# Tuning a nanobody against a Staphylococcus PBS lyase HEAT-like repeat protein

Target, the Staphylococcus PBS lyase HEAT-like repeat protein: MEIKEVTQTPNPNTMKIVLQLSGDDFKPNTYSKVKDDQPDYINEILKIDGIASIFQAMNFISVDKKSDVVWDDLLPKVTDTLNEI

Starting nanobody, numbered sequentially: QVQLQESGGGLVQAGGSLRLSCTVSGRNFVPLGMGWFRQAAGKGREFVAAMNVFSGKTYHTDSVKGRFTISKDSAKNTMYLQMNSLKPEDTAVYYCAHSFRTRGLSRIEHYNNWGQGTQVTVSS

Predicted complex (target, then binder):
């Protein structure tokens, strides 16, 4: 999966990641638990320790971390996961 | 739009030193890897050095180990290449680039955006 952009947001616990996705519009959705009926890339990110939730809309995701972890170790795990799918 | 700009190139005698700078512009942009490549006249672009921006782990090609040091200043959004003990064979156009990867940073295909390059010429 190709990452187009990674940007900080005003919330220090949230990173915005723009992806190269199919042109279909998705209804905005928030994911907080691994489930069989959601996209594989969503589940793979949620399996990473320290991830709290994912908001997905259009061609981007906003990834929320738990407040007691830092992005320094966590963000590379998220982006490496996306790059391998 | 993300833009990278190199500076600090020039003419230097063998044994001398230069420090190249790479400034990344783009509001709230978060690169994961940064790298330096070089291209000598008539040759392909080759890997010089790279850094994992978060861990600070660095990688250097063998011909520059001990002579070149890659570093960053997060407050200035700037990456540096300190080049010491320069040799005529270091003469090239030096390019900086960024990646959204932390692994395989010696691989040119893993880089997303490139600067325009800065000429380094080492005279004997």
């Amino acid at each position: 999966m190709e990452i187009k952009e990674v940007t900080q947001t005003p919330n220090p616990n949230t990173m915005k990641i723009v992806l190269q996705l199919s042109g279909d519009d998705f209804k905005p959705n928030t994911y907080s638990k691994v489930k069989d009926d959601q996209p594989d890339y969503i589940n793979e990110i949620l399996k990473i320790d320290g991830i709290a939730s994912i908001f997905q809309a259009m061609n981007f995701i906003s990834v929320d971390k738990k407040s007691d972890v830092v992005w320094d170790d966590l963000l590379p795990k998220v982006t490496d996961t996306l790059n391998e799918i | 739009q993300v833009q990278l700009q190199e500076s600090g190139g020039g003419l230097v005698q063998a044994g001398g030193s230069l420090r190249l700078s790479c400034t990344v512009s783009g509001r709230n942009f978060v690169p994961l890897g940064m790298g330096w490549f070089r291209q000598a006249a008539g040759k392909g672009r080759e890997f010089v050095a790279a850094m994992n921006v978060f861990s600070g782990k660095t990688y250097h090609t063998d011909s520059v180990k001990g002579r070149f040091t890659i570093s960053k200043d997060s407050a200035k959004n700037t990456m540096y290449l300190q080049m010491n003990s320069l040799k005529p064979e270091d003469t090239a156009v030096y390019y900086c680039a960024h990646s959204f990867r932390t692994r395989g940073l010696s691989r040119i295909e893993h880089y997303n955006n490139w600067g325009q390059g800065t000429q380094v010429t080492v005279s004997s």

All structures and changes in binding were computational predictions, and none was checked by experiment.

## CDR2 at the helix, CDR3 at the strand

The first step combined F54M and N112Q in the nanobody. F54 in CDR2 rested against the target's D72, L75 and P76, while N112 in CDR3 grazed target I3. The pair was predicted to weaken binding, so the starting design remained the parent. No reliable pose emerged; losing a flat ring against the proline was one possible cause.

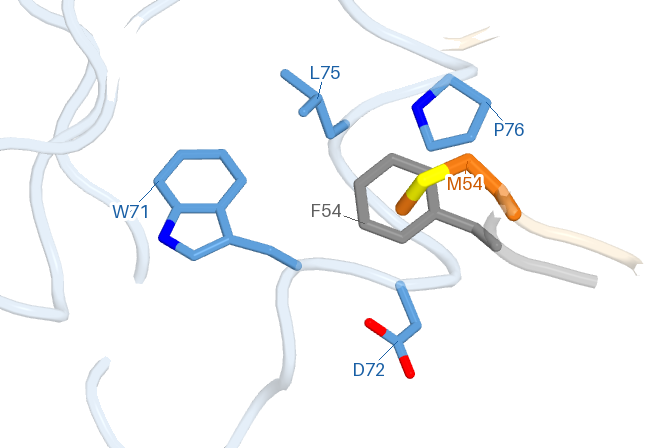
F54M near target D72, L75 and P76, with the old side chain gray, the new one orange and target residues blue. Here and below, any dashes link polar atoms that lie close in one sampled model; the discussion ignores those that don't recur across predictions.

F100L changed a CDR3 residue that lay along target I3, K4, E5 and V6 and hydrogen-bonded through its backbone to target N83. It underperformed in silico and was dropped. Its binding mode was uncertain, but leucine probably fitted this stretch less well than the ring had.

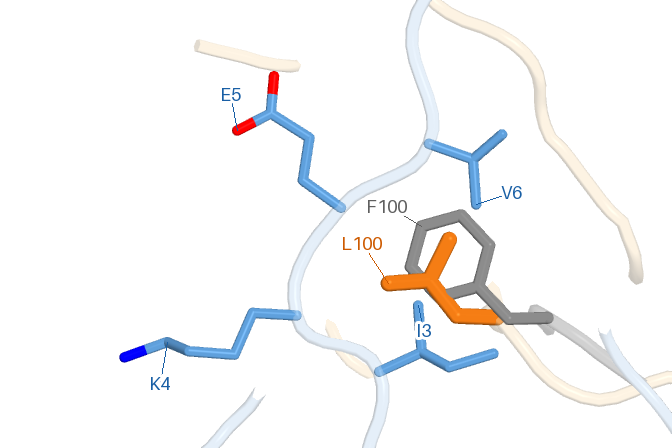
F100L beside target I3, K4, E5 and V6.

Next, F54M and F100P replaced both rings, one by target P76 and the other along target I3 to V6. This was predicted to be deleterious, and the parent stayed. The complex could not be modelled with confidence. Besides removing aromatic surface, the step may have distorted CDR3, since proline restricts the backbone.

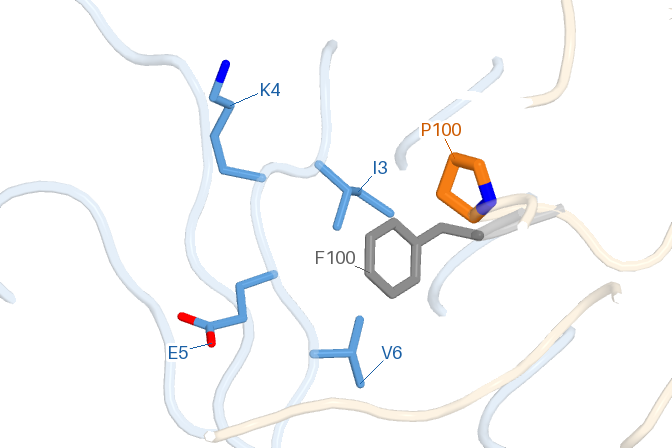
F100P laid onto the parent's pose, with target I3 to V6.

## CDR1 and the neighboring hydrophobic patch

N28F altered a CDR1 residue that touched target Q8 and shared a backbone-to-backbone hydrogen bond with it. The mutation was predicted to be neutral and was not kept. Phenylalanine preserved both interactions, likely because main-chain pairing depends little on the side chain.

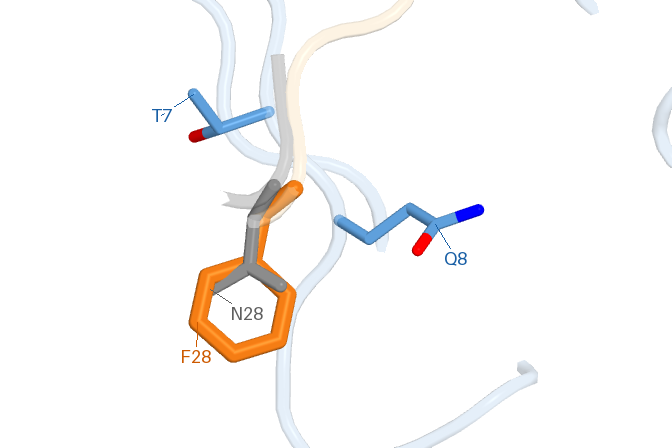
N28F next to target T7 and Q8.

V30Y came with F54L. Binder V30 paired its backbone with target V6 and nestled among V6, T7, Q8 and M15, while binder F54 covered target D72, L75 and P76. The variant was expected to be a weaker binder and was discarded. With no dependable pose, crowding by tyrosine and loss of the CDR2 ring both remained plausible.

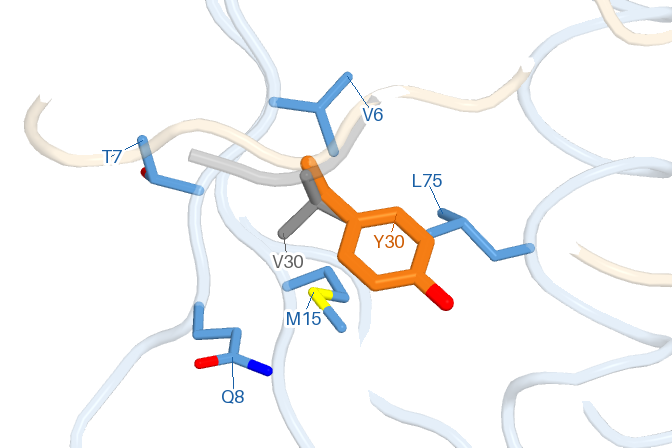
V30Y overlaid on the parent's pose, among target V6, T7, Q8, M15 and L75.

L32I reshaped the binder side chain lying against the target's helix residues L75 and T79. It was predicted to strengthen binding and became the parent. Isoleucine touched the same partners, so its β-branched shape may simply have fitted better. Elsewhere, binder T102 settled against target D80, and binder R103 lost its salt bridge to target E84.

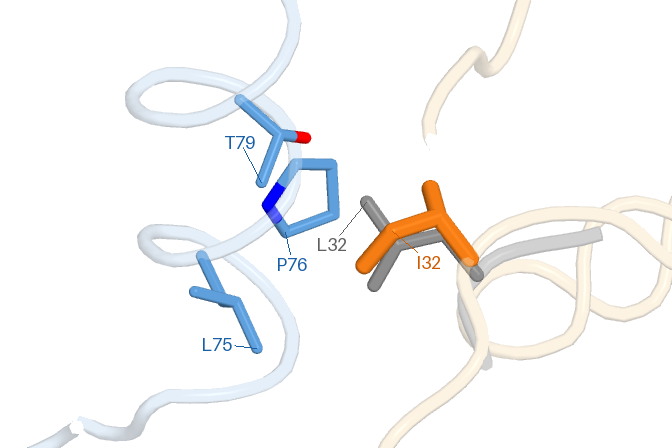
L32I facing target L75, P76 and T79.

N28D and F54V then changed the binder's contacts with target Q8 and with the patch around P76. Together they were expected to hurt, and neither was retained. The new contacts were unresolved. Given the earlier tolerance at position 28, the small valine seemed the likelier cause.

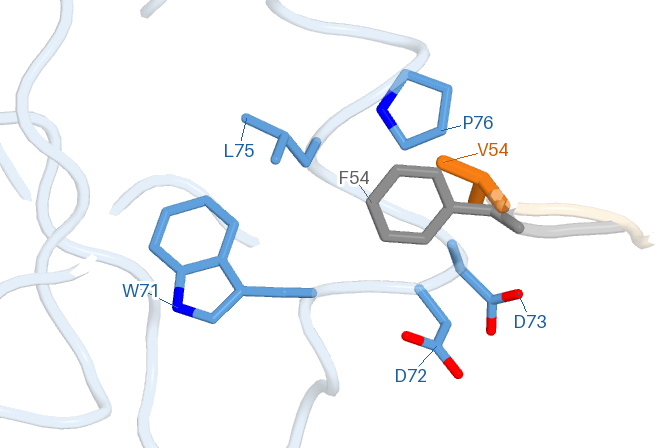
F54V placed on the parent's pose, near target D72, L75 and P76.

F54Y added a hydroxyl to the ring by target D72, L75 and P76, and N112A trimmed a residue at the fringe of target I3. This variant underperformed the parent in silico and was set aside. It gave no trustworthy pose, so an awkwardly placed hydroxyl could not be distinguished from a missing amide.

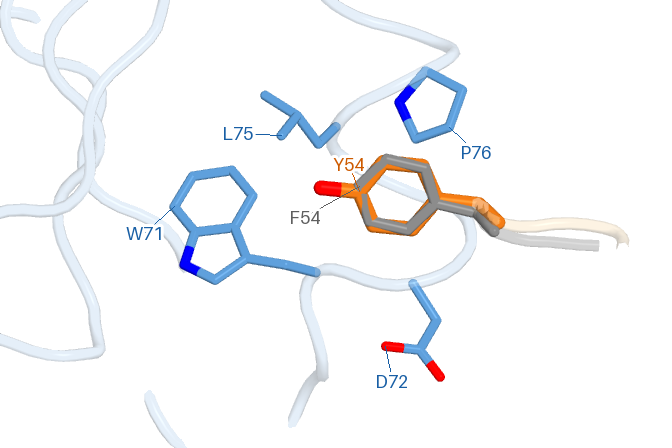
F54Y beside target W71, D72, L75 and P76.

## The helix face around D80

R27K was paired with T102R. Binder R27 only brushed target T7, whereas T102 touched target P76 and D80 and hydrogen-bonded to the latter. The step was predicted to be beneficial, and both mutations were carried forward. K27 stayed peripheral, while R102 kept both neighbors and formed a salt bridge with D80. That charge pairing was the likely gain, although it was not tested alone.

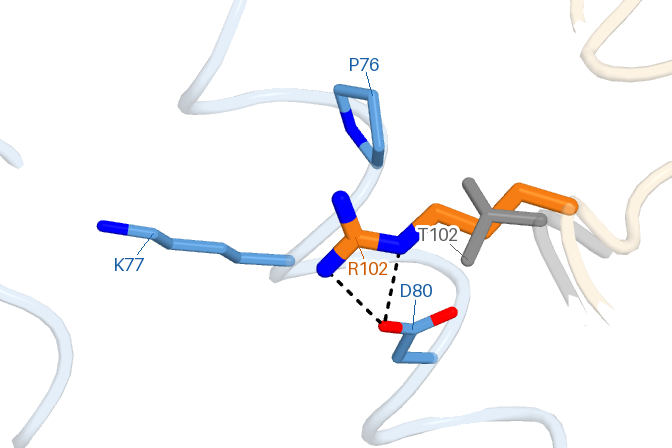
T102R with target P76, K77 and D80.

F54N and N112W followed. In the new parent, F54 contacted target D72 and P76, and N112 hydrogen-bonded to the backbone of target I3. Binding was predicted to weaken greatly, so the parent stood. No clear pose was found, but a polar residue on the hydrophobic patch and a bulky one at the hydrogen-bonding site could each have been costly.

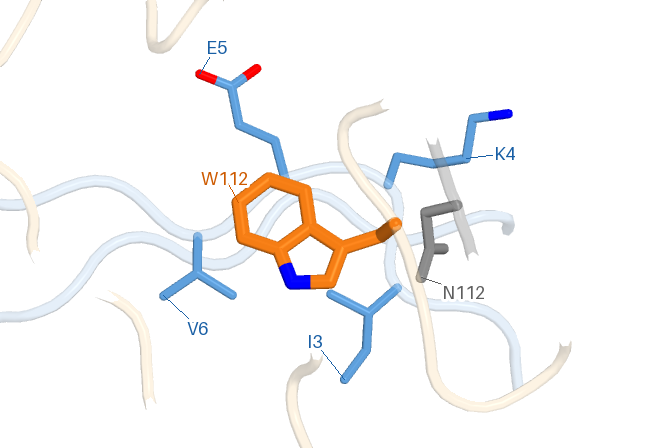
N112W near target I3, K4, E5 and V6.

I32R put a charge where the binder met target L75 and T79. It was predicted to be strongly deleterious and was rejected. Although its placement was uncertain, a long, charged side chain probably could not be accommodated at a largely nonpolar site that suited leucine and isoleucine.

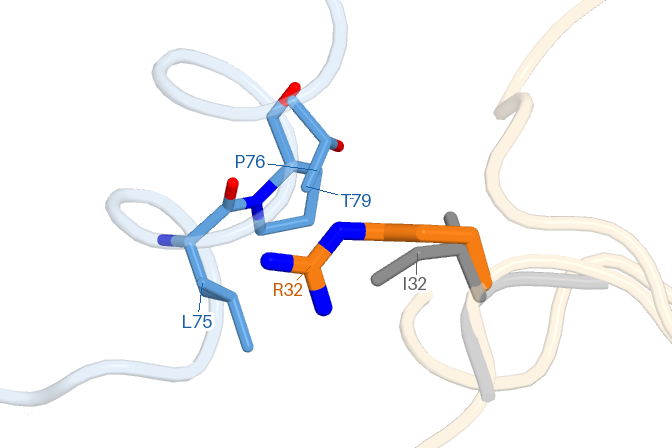
I32R superimposed on the parent's pose, with target L75, P76 and T79.

N28S and R103E changed the binder's backbone partner for target Q8 and one of its salt bridges to target D80. The combination was expected to hurt and went no further. S28 kept the Q8 interactions, but E103 made no lasting contact. This pointed to the charge reversal, perhaps through repulsion from the acidic helix face.

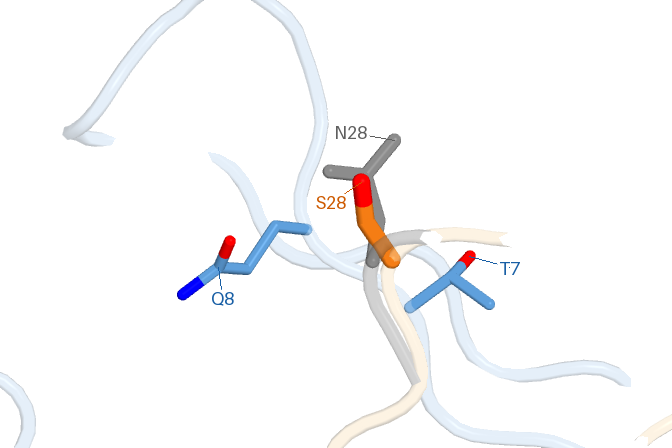
N28S alongside target T7 and Q8.

## The strand edge and the target's N-terminus

F29L was combined with the reversion I32L. Binder F29 had skimmed target V6 and T7, and I32 had touched target L75 and T79. The predicted effect was neutral, leaving the parent unchanged. L29 reached target E5 and binder K27 formed a salt bridge with it, while L32 lost target L75 and binder F100 and R101 lost target N83. Gains and losses may have cancelled.

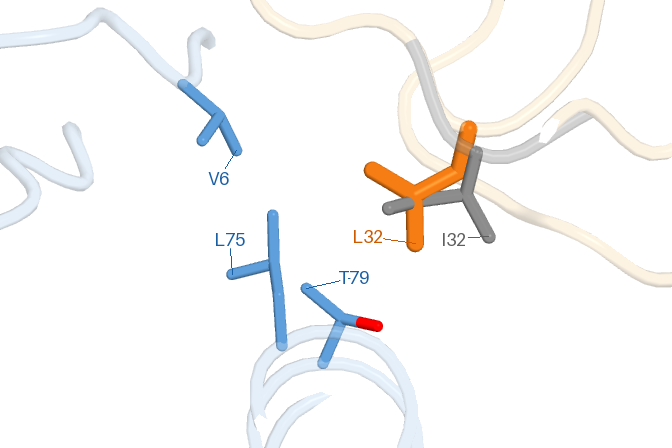
I32L near target V6, L75 and T79.

F29I and V30P altered that marginal contact with target V6 and T7 and the adjacent backbone pairing with V6. The result was expected to be a much weaker binder and was abandoned. Its pose was unresolved, but proline has no amide hydrogen and could well have disrupted pairing along the strand.

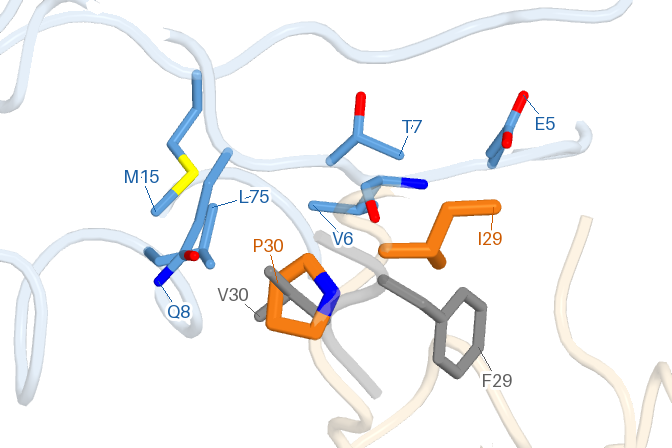
V30P and F29I laid onto the parent's pose, with target E5 to Q8, M15 and L75.

F54W and F100W enlarged the binder rings lying against target D72 and P76 and along target I3 to V6. The variant underperformed by a wide margin in silico and was not kept. No convincing complex was obtained. Aromatic character alone was apparently insufficient, and at least one site may have lacked room for an indole.

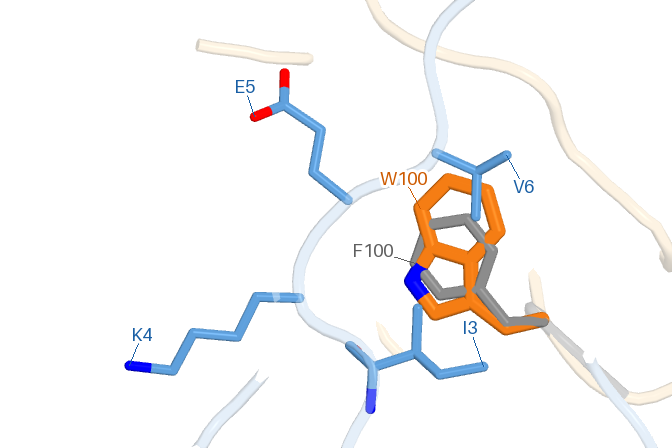
F100W overlaid on the parent's pose, beside target I3 to V6.

F29S replaced the ring loosely adjoining target V6 and T7, and S99A changed a CDR3 residue without a persistent target contact. The pair was expected to help and became the parent. Binder S29 and N113 both gained hydrogen bonds to target E5, and binder V30 reached target L75. A small polar residue plausibly suited the glutamate, though A99, still out of contact, may have helped shape the loop.

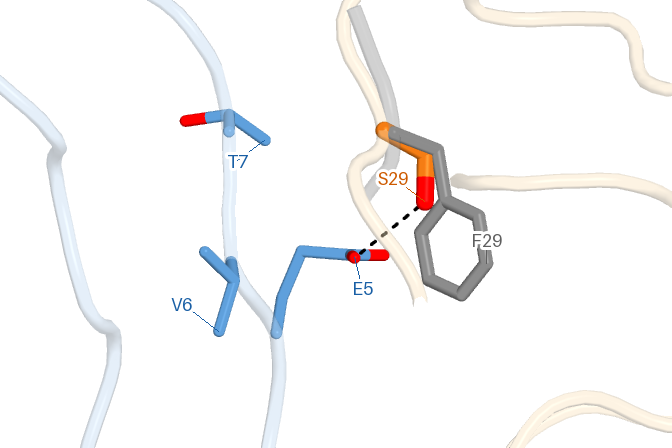
F29S by target E5, V6 and T7.

R103N and N112Q changed the binder residues that formed a salt bridge with target D80 and a hydrogen bond with the target's I3 backbone. This design outperformed the parent in silico and replaced it. N103 had no stable partner, whereas Q112 hydrogen-bonded to target E2 and lay against E2 and I3. Glutamine's extra reach may have outweighed the lost bridge. That reading would implicate F54M in the first step, and the added negative charge in R103E.

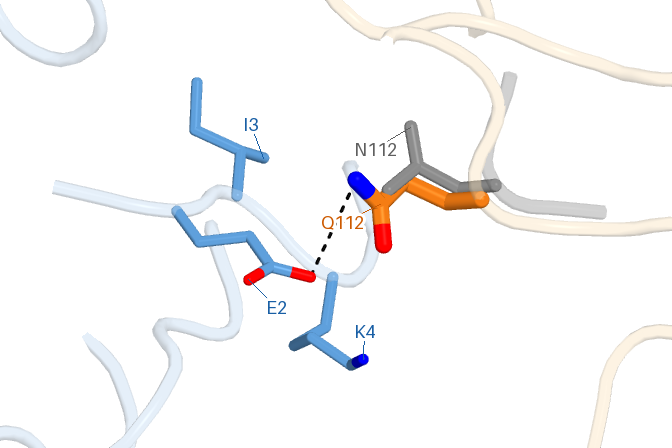
N112Q with target E2, I3 and K4.

F100N and N113E replaced the ring along target I3 to V6 and a hydrogen-bond partner of target E5. They were predicted to be highly deleterious and were dropped. N100 hydrogen-bonded to the I3 backbone and kept its link to target N83, but no longer covered K4 to V6. E113 merely grazed target K4, and binder S29 and Q112 lost their bonds to E5 and E2. Reduced packing and repulsion from E5 probably outweighed the scattered new contacts.

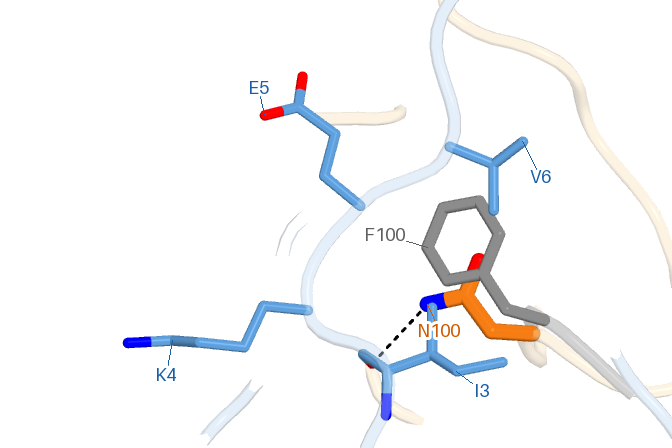
F100N against target I3, K4, E5 and V6.

## The interface as a whole

The best design carried R27K, F29S, L32I, S99A, T102R, R103N and N112Q, and was expected to be a far stronger binder than the starting nanobody.

Its sequence: QVQLQESGGGLVQAGGSLRLSCTVSGKNSVPIGMGWFRQAAGKGREFVAAMNVFSGKTYHTDSVKGRFTISKDSAKNTMYLQMNSLKPEDTAVYYCAHAFRRNGLSRIEHYQNWGQGTQVTVSS

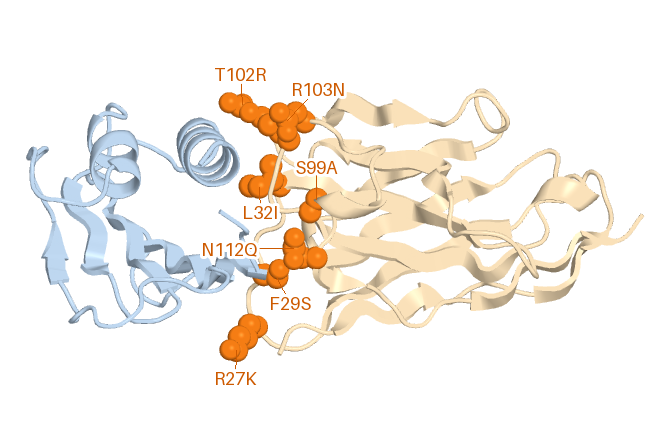
The final complex, with the target pale blue, the binder pale orange and side chains that differ from the start as orange spheres.

The predictions favored a binder that paired its backbone at positions 28 and 30 with target Q8 and V6, with compact hydrophobic side chains at 30 and 32. They favored phenylalanine at 100 along the strand and at 54 by the helix, although 54 was only ever changed alongside another position. Around that core, the preferred designs met the target's acidic residues with polar partners: R102 for D80, S29 and N113 for E5, and Q112 for E2.

The side chain at binder position 28 appeared tolerant, and the salt bridge from 103 dispensable. The predictions argued against arginine at 32 and leucine at 100. With the caution owed to paired mutations, they also disfavored other replacements of either phenylalanine, proline or tyrosine at 30, and acidic residues at 103 or 113.